Editing a nanobody against a DUF1844 domain protein

The target, a DUF1844 domain-containing protein from a Planctomycetota bacterium: MSDEQQIPEASFLTVVYTLATQAMIALGEIPNPMTGKTAMDPRQARWHIDSLLIIRDKTRGNLTEEEEQGLANALSQVQLTYVEKTRNTATPVPDAETTPDDDGSEEANE

The starting nanobody: QVQLVESGGGSVQAGGSLRLSCAASGRTSSTYYMAWFRQAPGKERENVAVINLVLGSTYYAESVKGRFTISRDNAKNTVYLQMNSLKPEDTAVYYCAAIGILYSGGRVGLLTHYWGQGTQVTVSS

A model of the two together, with the target as the first chain:
């Protein structure tokens, strides 16, 4: 008798759900499996969302109904979460990396 | 349920190598990550290495980066930890873990962790 139970086979939806899960981890909605804790990295989340969007565009017209629905649902979840999580914490991408040691000086005080 | 069986532990001199194996069985079709953890006496269990079974990407704790390599054999549902340049501080019980992705109602999450019983690694100076 063979043991039969397998690690997930690669499929379109397996890749989609993996990317969506990584986006949700980066949005702090799912604990990081290495640490057991949540953390926010909106730039990593956006990278995974953009990857899903690229996949949607490259596969247009070539998906089964189930695949289309799974991709659409995953995108909806991560995009809505991205908007909600980043609207309240406004990503501070501005020149944070360009202010080596004095960014406190521009605190413009109030 | 997922069952995990570790093997390959033992005693080795500092500078030596060991290869741990973790054979997974049961309902593994929802397992998306496998990892190695270790726990030294009197210390908290810590992650050593992780592999994403779908994307193939790997992650390592800084203390083992460059010395340990996690890999998989999809044909045998087995994950390996190759440990080179072993040091006495690598002495610990090593555990294999499996982590799944939960997908339901259009939402993703992580399924529960499953753990093996552990295998002892002892590194003598």
């Amino acid at each position: 008798m063979s043991d039969e139970q397998q690690i997930p086979e690669a499929s379109f939806l397996t890749v989609v759900y993996t990317l969506a899960t990584q986006a949700m981890i980066a949005l702090g909605e799912i604990p990081n499996p290495m640490t057991g804790k949540t953390a926010m990295d909106p730039r990593q989340a956006r990278w995974h969302i953009d990857s899903l969007l690229i996949i949607r565009d490259k596969t247009r017209g070539n998906l089964t109904e189930e695949e289309e629905q799974g991709l659409a649902n995953a995108l909806s979840q991560v995009q809505l979460t991205y908007v909600e999580k980043t609207r309240n914490t406004a990503t501070p991408v501005p020149d944070a990396e360009t202010t080596p040691d004095d960014d406190g000086s521009e605190e413009a005080n109030e | 349920q997922v069952q995990l069986v570790e093997s390959g532990g033992g005693s080795v001199q500092a500078g030596g190598s060991l290869r741990l194996s973790c054979a997974a069985s049961g309902r593994t079709s929802s397992t998306y990550y496998m990892a190695w953890f270790r726990q030294a006496p009197g210390k908290e269990r810590e992650n050593v290495a992780v592999i994403n079974l779908v994307l193939g990407s790997t992650y390592y704790a800084e203390s083992v980066k460059g010395r340990f390599t996690i890999s998989r054999d999809n044909a045998k549902n087995t994950v390996y930890l190759q440990m080179n340049s072993l040091k006495p501080e690598d002495t610990a019980v090593y555990y294999c873990a499996a982590i799944g992705i939960l997908y339901s109602g259009g939402r993703v999450g992580l399924l529960t962790h499953y753990w093996g019983q552990g295998t002892q690694v002892t590194v003598s100076s």

The site is a helical surface of the target, spanning L13 to I25 plus N73, A74 and Q77, bordered by loop residues Q5 to E9, I30, P33 and M34. All structures and binding effects here are predictions, not measurements. Numbering runs sequentially along each chain, without an antibody scheme. Every edit is made in the binder, and each design is compared with the parent sequence, meaning the best one so far. The starting nanobody has no reliable predicted pose.

If you make Y to L at position 32 (CDR1), L to P at position 53 (CDR2) and Y to E at position 103 (CDR3), predicted binding goes down. Neither version docks convincingly, so there are no contacts to explain the drop.

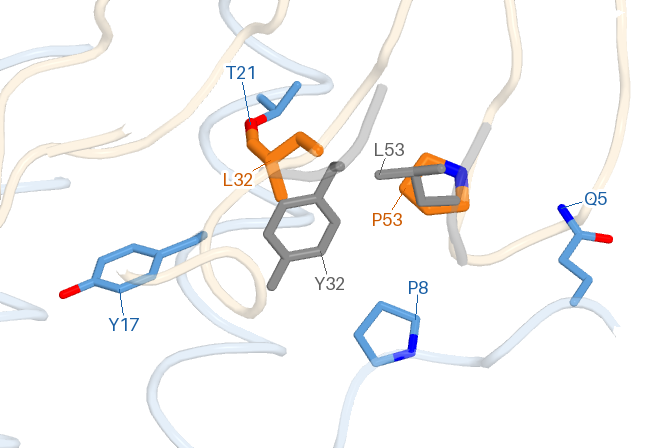
Edits at 32 and 53 near target Q5, P8, Y17 and T21, with the old binder overlaid on the new pose (old side chains gray, new orange, target residues blue). These views use one predicted model apiece and draw its polar contacts as dashes; some don't hold up in repeat predictions, and the text doesn't count them.

Bottom line on S to M at position 29: poorer predicted binding. A small polar CDR1 residue becomes long and greasy, but the placement stays too uncertain to say why that hurts.

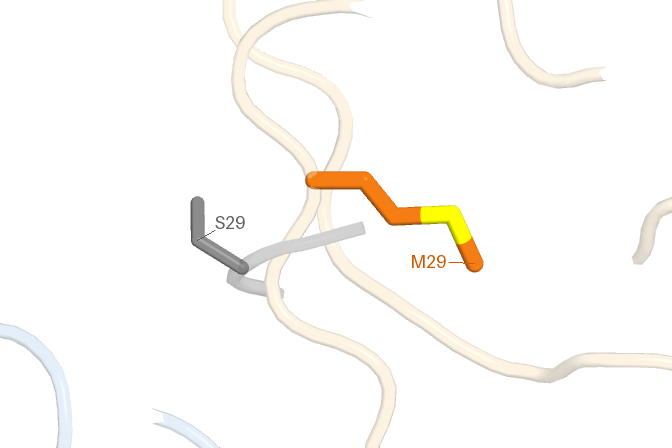
S to M at position 29, old binder overlaid on the new pose, with no target residue close enough to draw.

Looking at T to M at position 28 with Y to T at position 103, the computed verdict is unfavorable. CDR1 gains a flexible hydrophobic side chain and CDR3 loses a ring, still without a dependable pose.

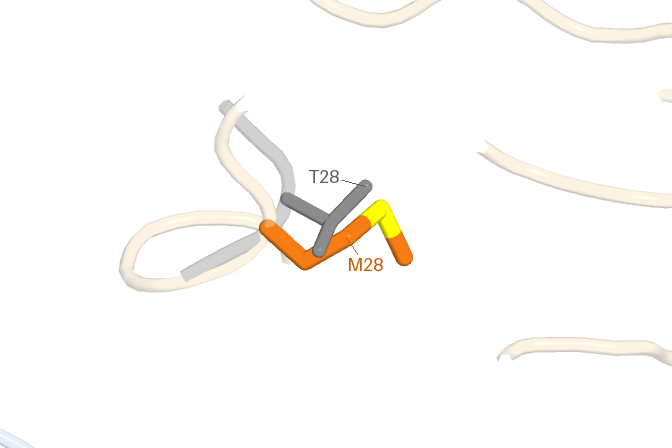
T to M at position 28, old binder overlaid on the new pose, with no target residue in drawing range.

For S to T at position 30 and V to F at position 54, the model expects binding to fall. The edits add bulk to CDR1 and CDR2, but no trustworthy interface emerges to interpret.

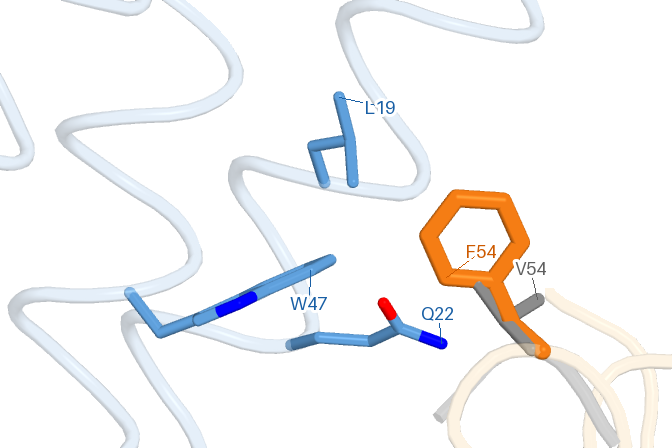
V to F at position 54 near target L19, Q22 and W47, old binder overlaid on the new pose.

If we introduce G to A at position 26 and R to N at position 27, we see looser predicted binding. CDR1 gives up some flexibility and a positive charge, and docking remains unresolved. The starting sequence is still the parent.

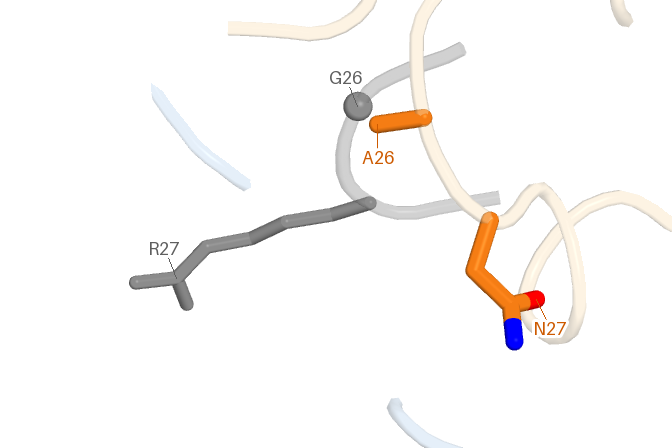
Edits at 26 and 27, old binder overlaid on the new pose, with no target residue near enough to show.

If you make Y to I at position 32, V to M at position 50 and L to S at position 111, predicted binding goes up. A credible pose now appears. M50 in CDR2 lies against target P33 and M34, a nonpolar pair that suits a flexible methionine. I32 just grazes target T18, and S111 in CDR3 makes no lasting contact. The credit can't be divided, and all three edits enter the parent sequence.

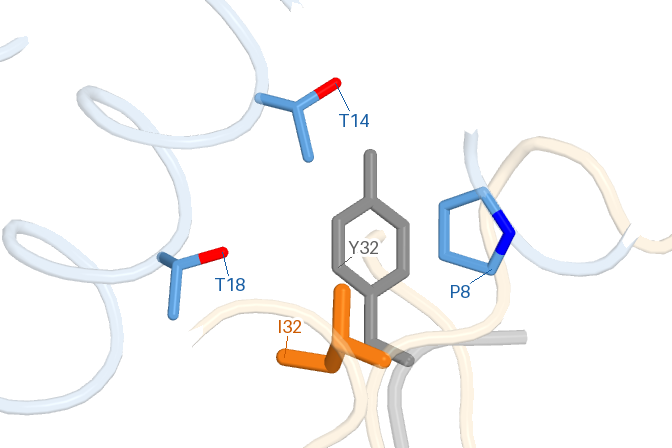
Y to I at position 32, with target P8, T14 and T18.

Bottom line on L to N at position 55 and Y to R at position 59: weaker predicted binding. In the parent, these CDR2 residues rest on target T18 and M34 respectively. With a polar amide and a charged side chain in their place, the pose becomes unreliable, plausibly because nonpolar packing is lost.

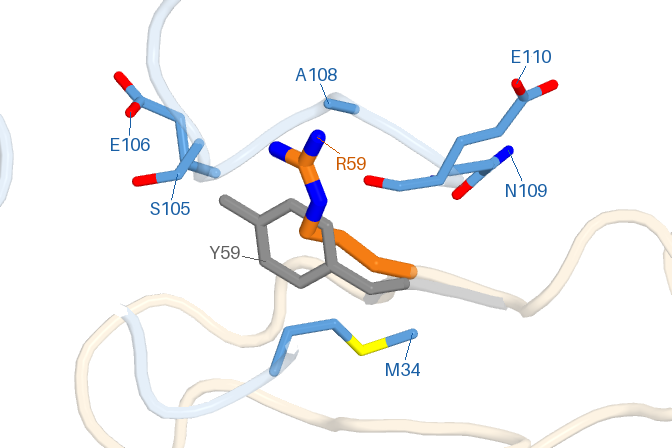
Y to R at position 59, overlaid on the parent's pose, with target M34, S105, E106 and A108 to E110.

Looking at H to W at position 113, the computed verdict is favorable. The CDR3 histidine only brushes target P33, whereas tryptophan packs against it. Proline rings sit well on broad aromatic faces, which probably explains the gain, even though binder V108 loses its packing on target Q77. W113 carries forward.

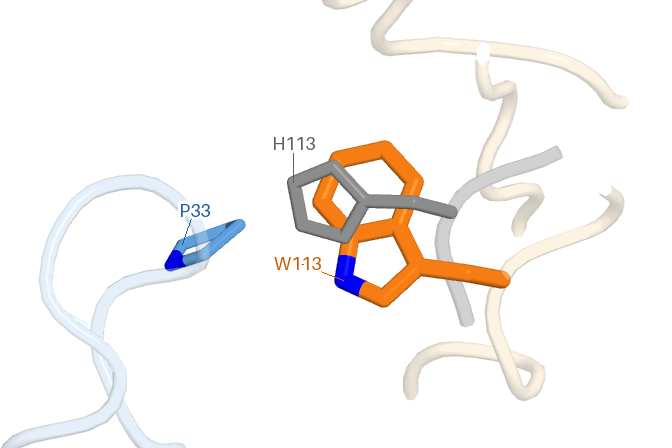
H to W at position 113, beside target P33.

For Y to H at position 59 and G to T at position 106, the model expects binding to fall sharply. The parent's Y59 covers target M34, while G106 in CDR3 lightly touches target N73 and Q77. The variant has no convincing pose. Histidine offers methionine less nonpolar surface, and threonine may crowd a spot that fits glycine, so either could be responsible.

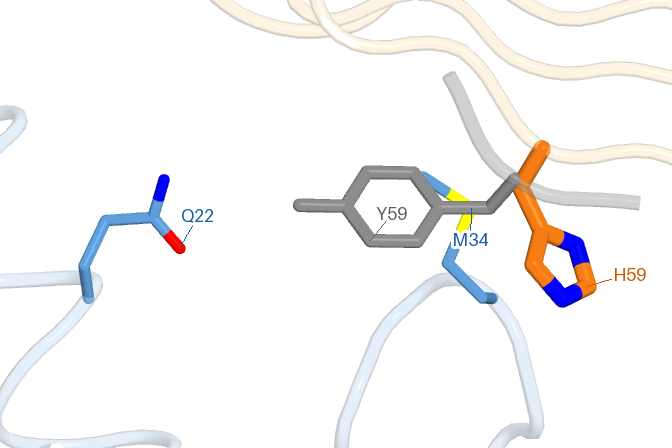
Y to H at position 59, with target Q22 and M34.

If we introduce I to L at position 32, Y to F at position 59 and L to F at position 110, we see much looser predicted binding. L32 packs on target T18, where isoleucine only skimmed T18 and T21, and F59 keeps target M34. F110 in CDR3 adds target I25 to the leucine's partners, T21, I30 and P33. The pose shifts, and binder T28 gains a hydrogen bond to the target's Q6 backbone. These contacts don't explain the loss, but they do show that touching more residues need not mean a better fit.

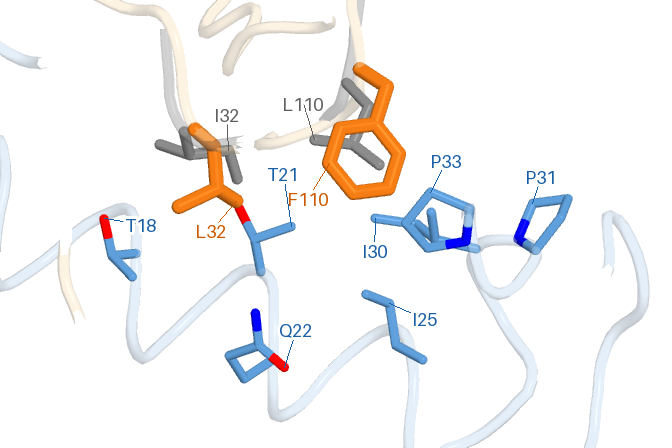
Edits at 110 and 32, with target T18, T21, Q22, I25, I30, P31 and P33.

If you make I to Q at position 99, predicted binding goes up. This CDR3 isoleucine has no steady target contact, and glutamine just reaches target P33. So light a touch hardly explains the gain, and an effect on loop shape is only a guess. Q99 joins the parent sequence.

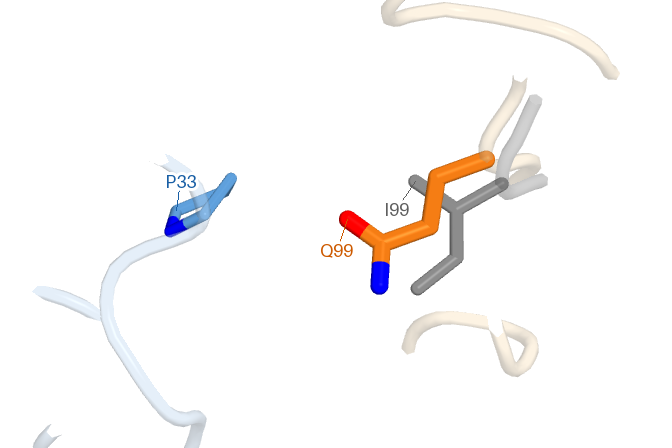
I to Q at position 99, near target P33.

Bottom line on L to N at position 53 and Y to F at position 59: poorer predicted binding. L53 grazes target I7 and P8, and asparagine loses that nonpolar contact. F59 still sits on target M34, and binder V108 gains packing on target T21. Losing the leucine may be the cost, but the missing tyrosine hydroxyl can't be ruled out.

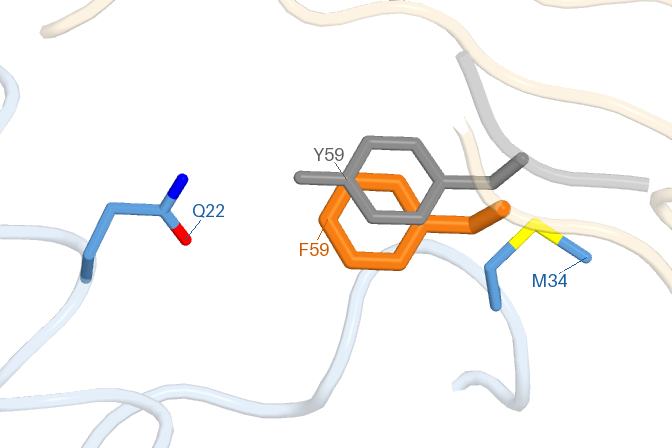
Y to F at position 59, shown with target Q22 and M34.

Looking at I to P at position 101, the computed verdict is strongly unfavorable. Proline keeps this CDR3 position's contact with target Y17 and adds T18, but the pose moves. CDR1 gains contacts, with R27 on target E9, I32 on target T18, and S30 hydrogen bonding to the target's P8 backbone. Meanwhile binder V54 and L55 both leave target T18, and L55 also leaves Q22. Proline's constrained backbone likely repositions the binder at the expense of CDR2's hold on the helix.

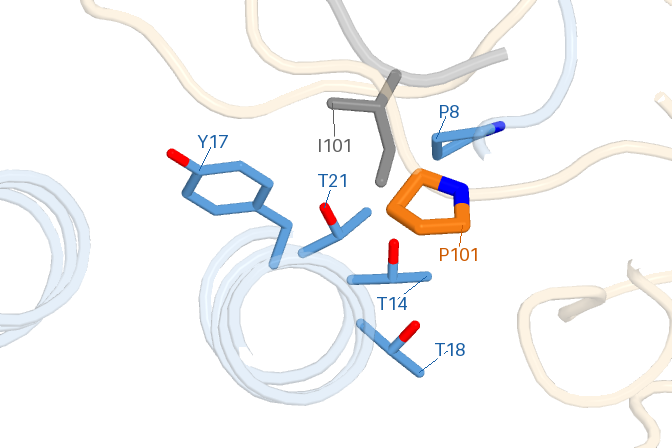
I to P at position 101, with target P8, T14, Y17, T18 and T21.

For V to L at position 54, Y to M at position 103 and V to K at position 108, the model expects binding to fall steeply. In the parent, V54 rests on target V15 and T18, and Y103 packs on target Y17 and hydrogen bonds to N73. V108 sits on target Y17 and A20, with its backbone bonded to Q77. No reliable pose survives. A long, charged lysine on that largely nonpolar patch is a reasonable suspect, though it isn't tested alone.

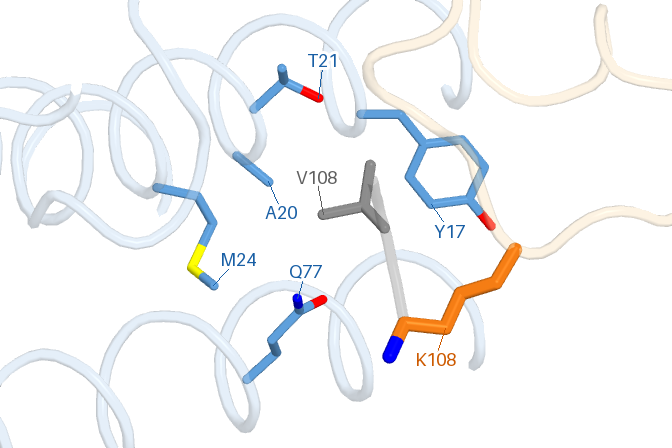
V to K at position 108, overlaid on the parent's pose, with target Y17, A20, T21, M24 and Q77.

If we introduce Y to F at position 33, V to N at position 54 and W to M at position 113, we see far looser predicted binding. The parent's Y33 in CDR1 hydrogen bonds to target Q22 and, like W113, packs on target P33. The edits remove that bonding hydroxyl, take away the tryptophan ring and put a polar group where V54 meets target V15 and T18. The pose becomes uncertain, and any of these could contribute.

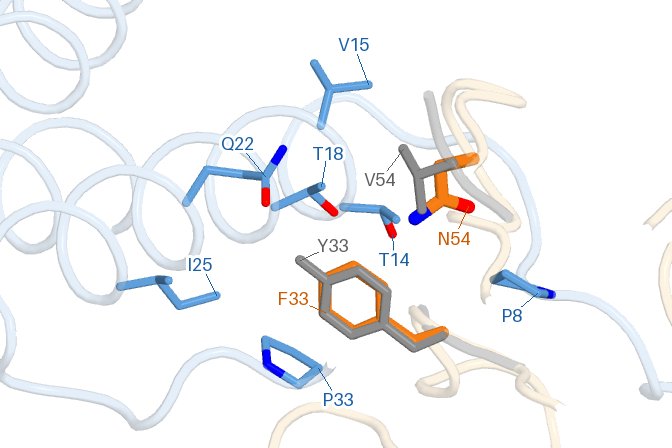
Edits at 54 and 33, overlaid on the parent's pose, with target P8, T14, V15, T18, Q22, I25 and P33.

If you make R to H at position 107 and V to T at position 108, predicted binding goes down. Histidine packs on target Q77 as arginine does. T108 keeps target A20 and the backbone bond to Q77, but trades Y17 for packing and a hydrogen bond with T21. A buried hydroxyl has to shed water, so the new bond may not repay the lost nonpolar contact. The edit at 107 could also matter.

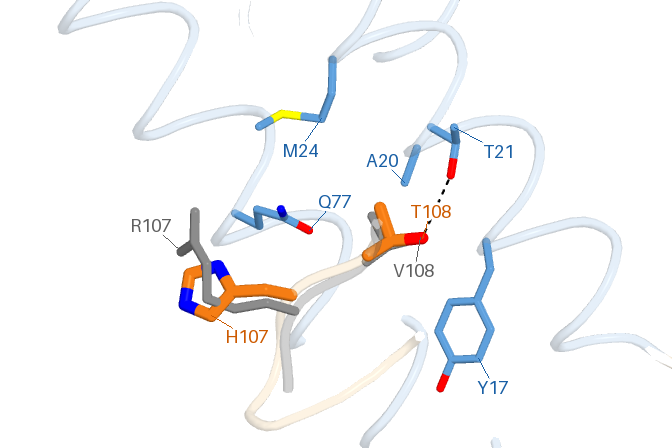
Edits at 108 and 107, with target Y17, A20, T21, M24 and Q77.

Bottom line on L to I at position 102 and Y to L at position 103: improved predicted binding. I102 now brushes target Y17, where leucine had no steady contact. L103 keeps the packing on Y17 but gives up tyrosine's hydrogen bond to target N73. Elsewhere, binder T28 settles on target I7, binder S29 forms a backbone-to-backbone hydrogen bond with target E9, and binder I101 gains target T14, while R107 loses its packing on target Q77. The benefit may come from this wider reseating. Both edits enter the parent sequence.

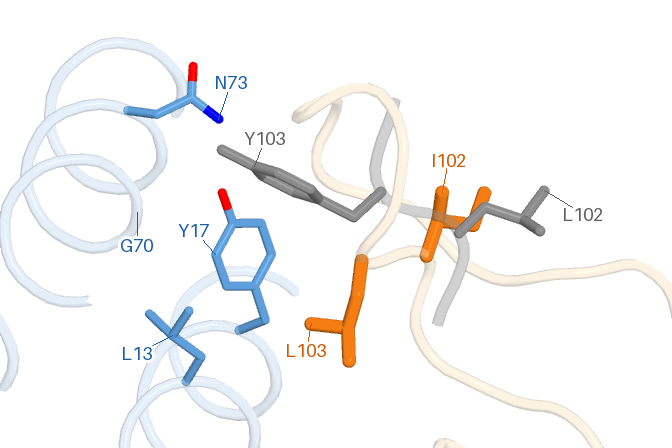
Edits at 103 and 102, with target L13, Y17, G70 and N73.

Looking at S to Y at position 29, Y to H at position 33 and R to L at position 107, the computed verdict is unfavorable. Y29 packs on target Q5 but loses the backbone bond to E9. H33 keeps target P33 but drops the hydrogen bond to Q22. L107 packs on target Q77, which arginine only grazes. Binder T28 swaps target I7 for packing on Q6 and bonds to the Q5 and Q6 backbone, while V54 leaves target P8 and L55 leaves target Q22. The new contacts apparently don't make up for the old ones.

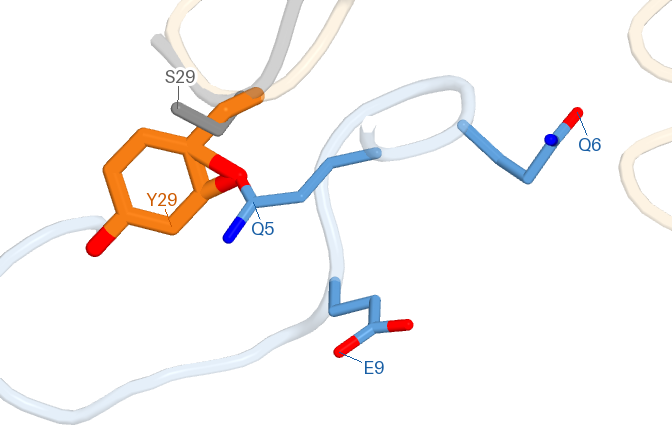
S to Y at position 29, with target Q5, Q6 and E9.

For I to H at position 101 and G to M at position 106, the model expects binding to fall a long way. The parent's I101 nestles against target T14 and Y17, and the G106 backbone hydrogen bonds to target N73 and Q77. The variant has no dependable pose. Histidine is a more polar, differently shaped partner for that patch, and methionine may obstruct the close backbone approach, but their effects can't be separated.

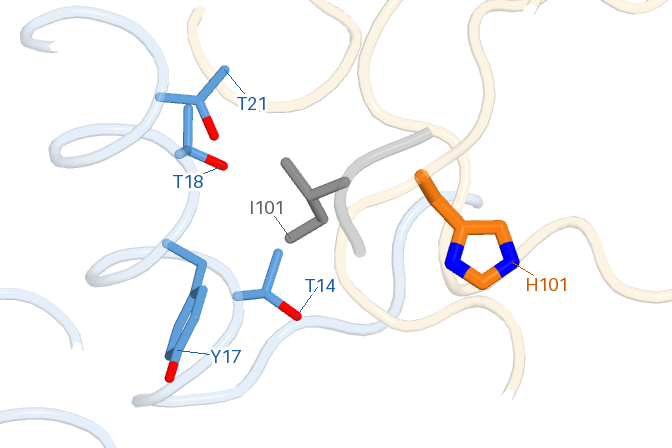
I to H at position 101, overlaid on the parent's pose, with target T14, Y17, T18 and T21.

The best design overall carries I32, M50, Q99, I102, L103, S111 and W113. It is predicted to bind far better than the start, with a confidently modelled interface.

Its sequence: QVQLVESGGGSVQAGGSLRLSCAASGRTSSTIYMAWFRQAPGKERENVAMINLVLGSTYYAESVKGRFTISRDNAKNTVYLQMNSLKPEDTAVYYCAAQGIILSGGRVGLSTWYWGQGTQVTVSS

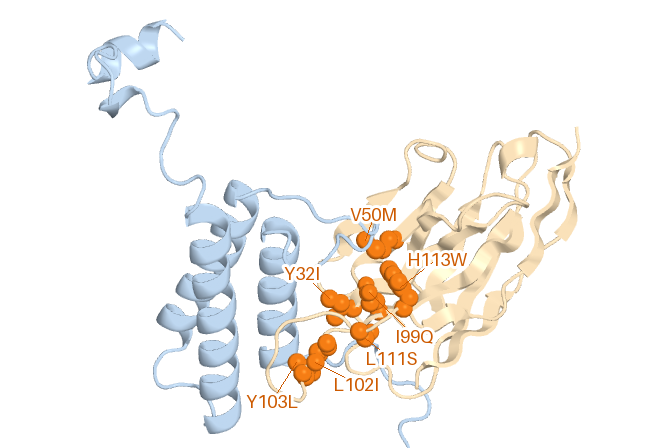
The whole final complex, with the target pale blue, the binder pale orange and side chains that differ from the start as orange spheres.

The predictions favor aliphatic side chains along the target's T14 to M24 helix face. Binder I101, L103 and V108 surround target Y17, with V108 also reaching A20, T21, M24, A74 and Q77. Binder V54 and L55 cover target T18, and L110 spans target T21 and I30. The target's P33 and M34 loop suits aromatics and methionine, supplied by binder Y33, M50, Y59 and W113, with W113 the clearest case because it is tested alone. Target I7 and P8 take modest nonpolar surfaces from binder T28, I32, L53 and V54.

The favored polar contacts mostly involve backbone. Binder S29 pairs with target E9, and the backbone of binder G106 bonds to target N73 and Q77, as that of V108 does to Q77. Framework N47, R72 and N77 bond to the target backbone at P33, I7 and Q5. Binder Y33 adds a hydrogen bond to target Q22.

The predictions argue against proline at binder position 101. Less directly, since these edits come in groups, they disfavor replacing G106, Y33 or Y59, adding bulk at 54 or 110, and putting polar or charged side chains at 53, 54, 55 or 108. Extra contacts are no reason to keep an edit, especially when CDR2 loses its grip on the target helix in exchange.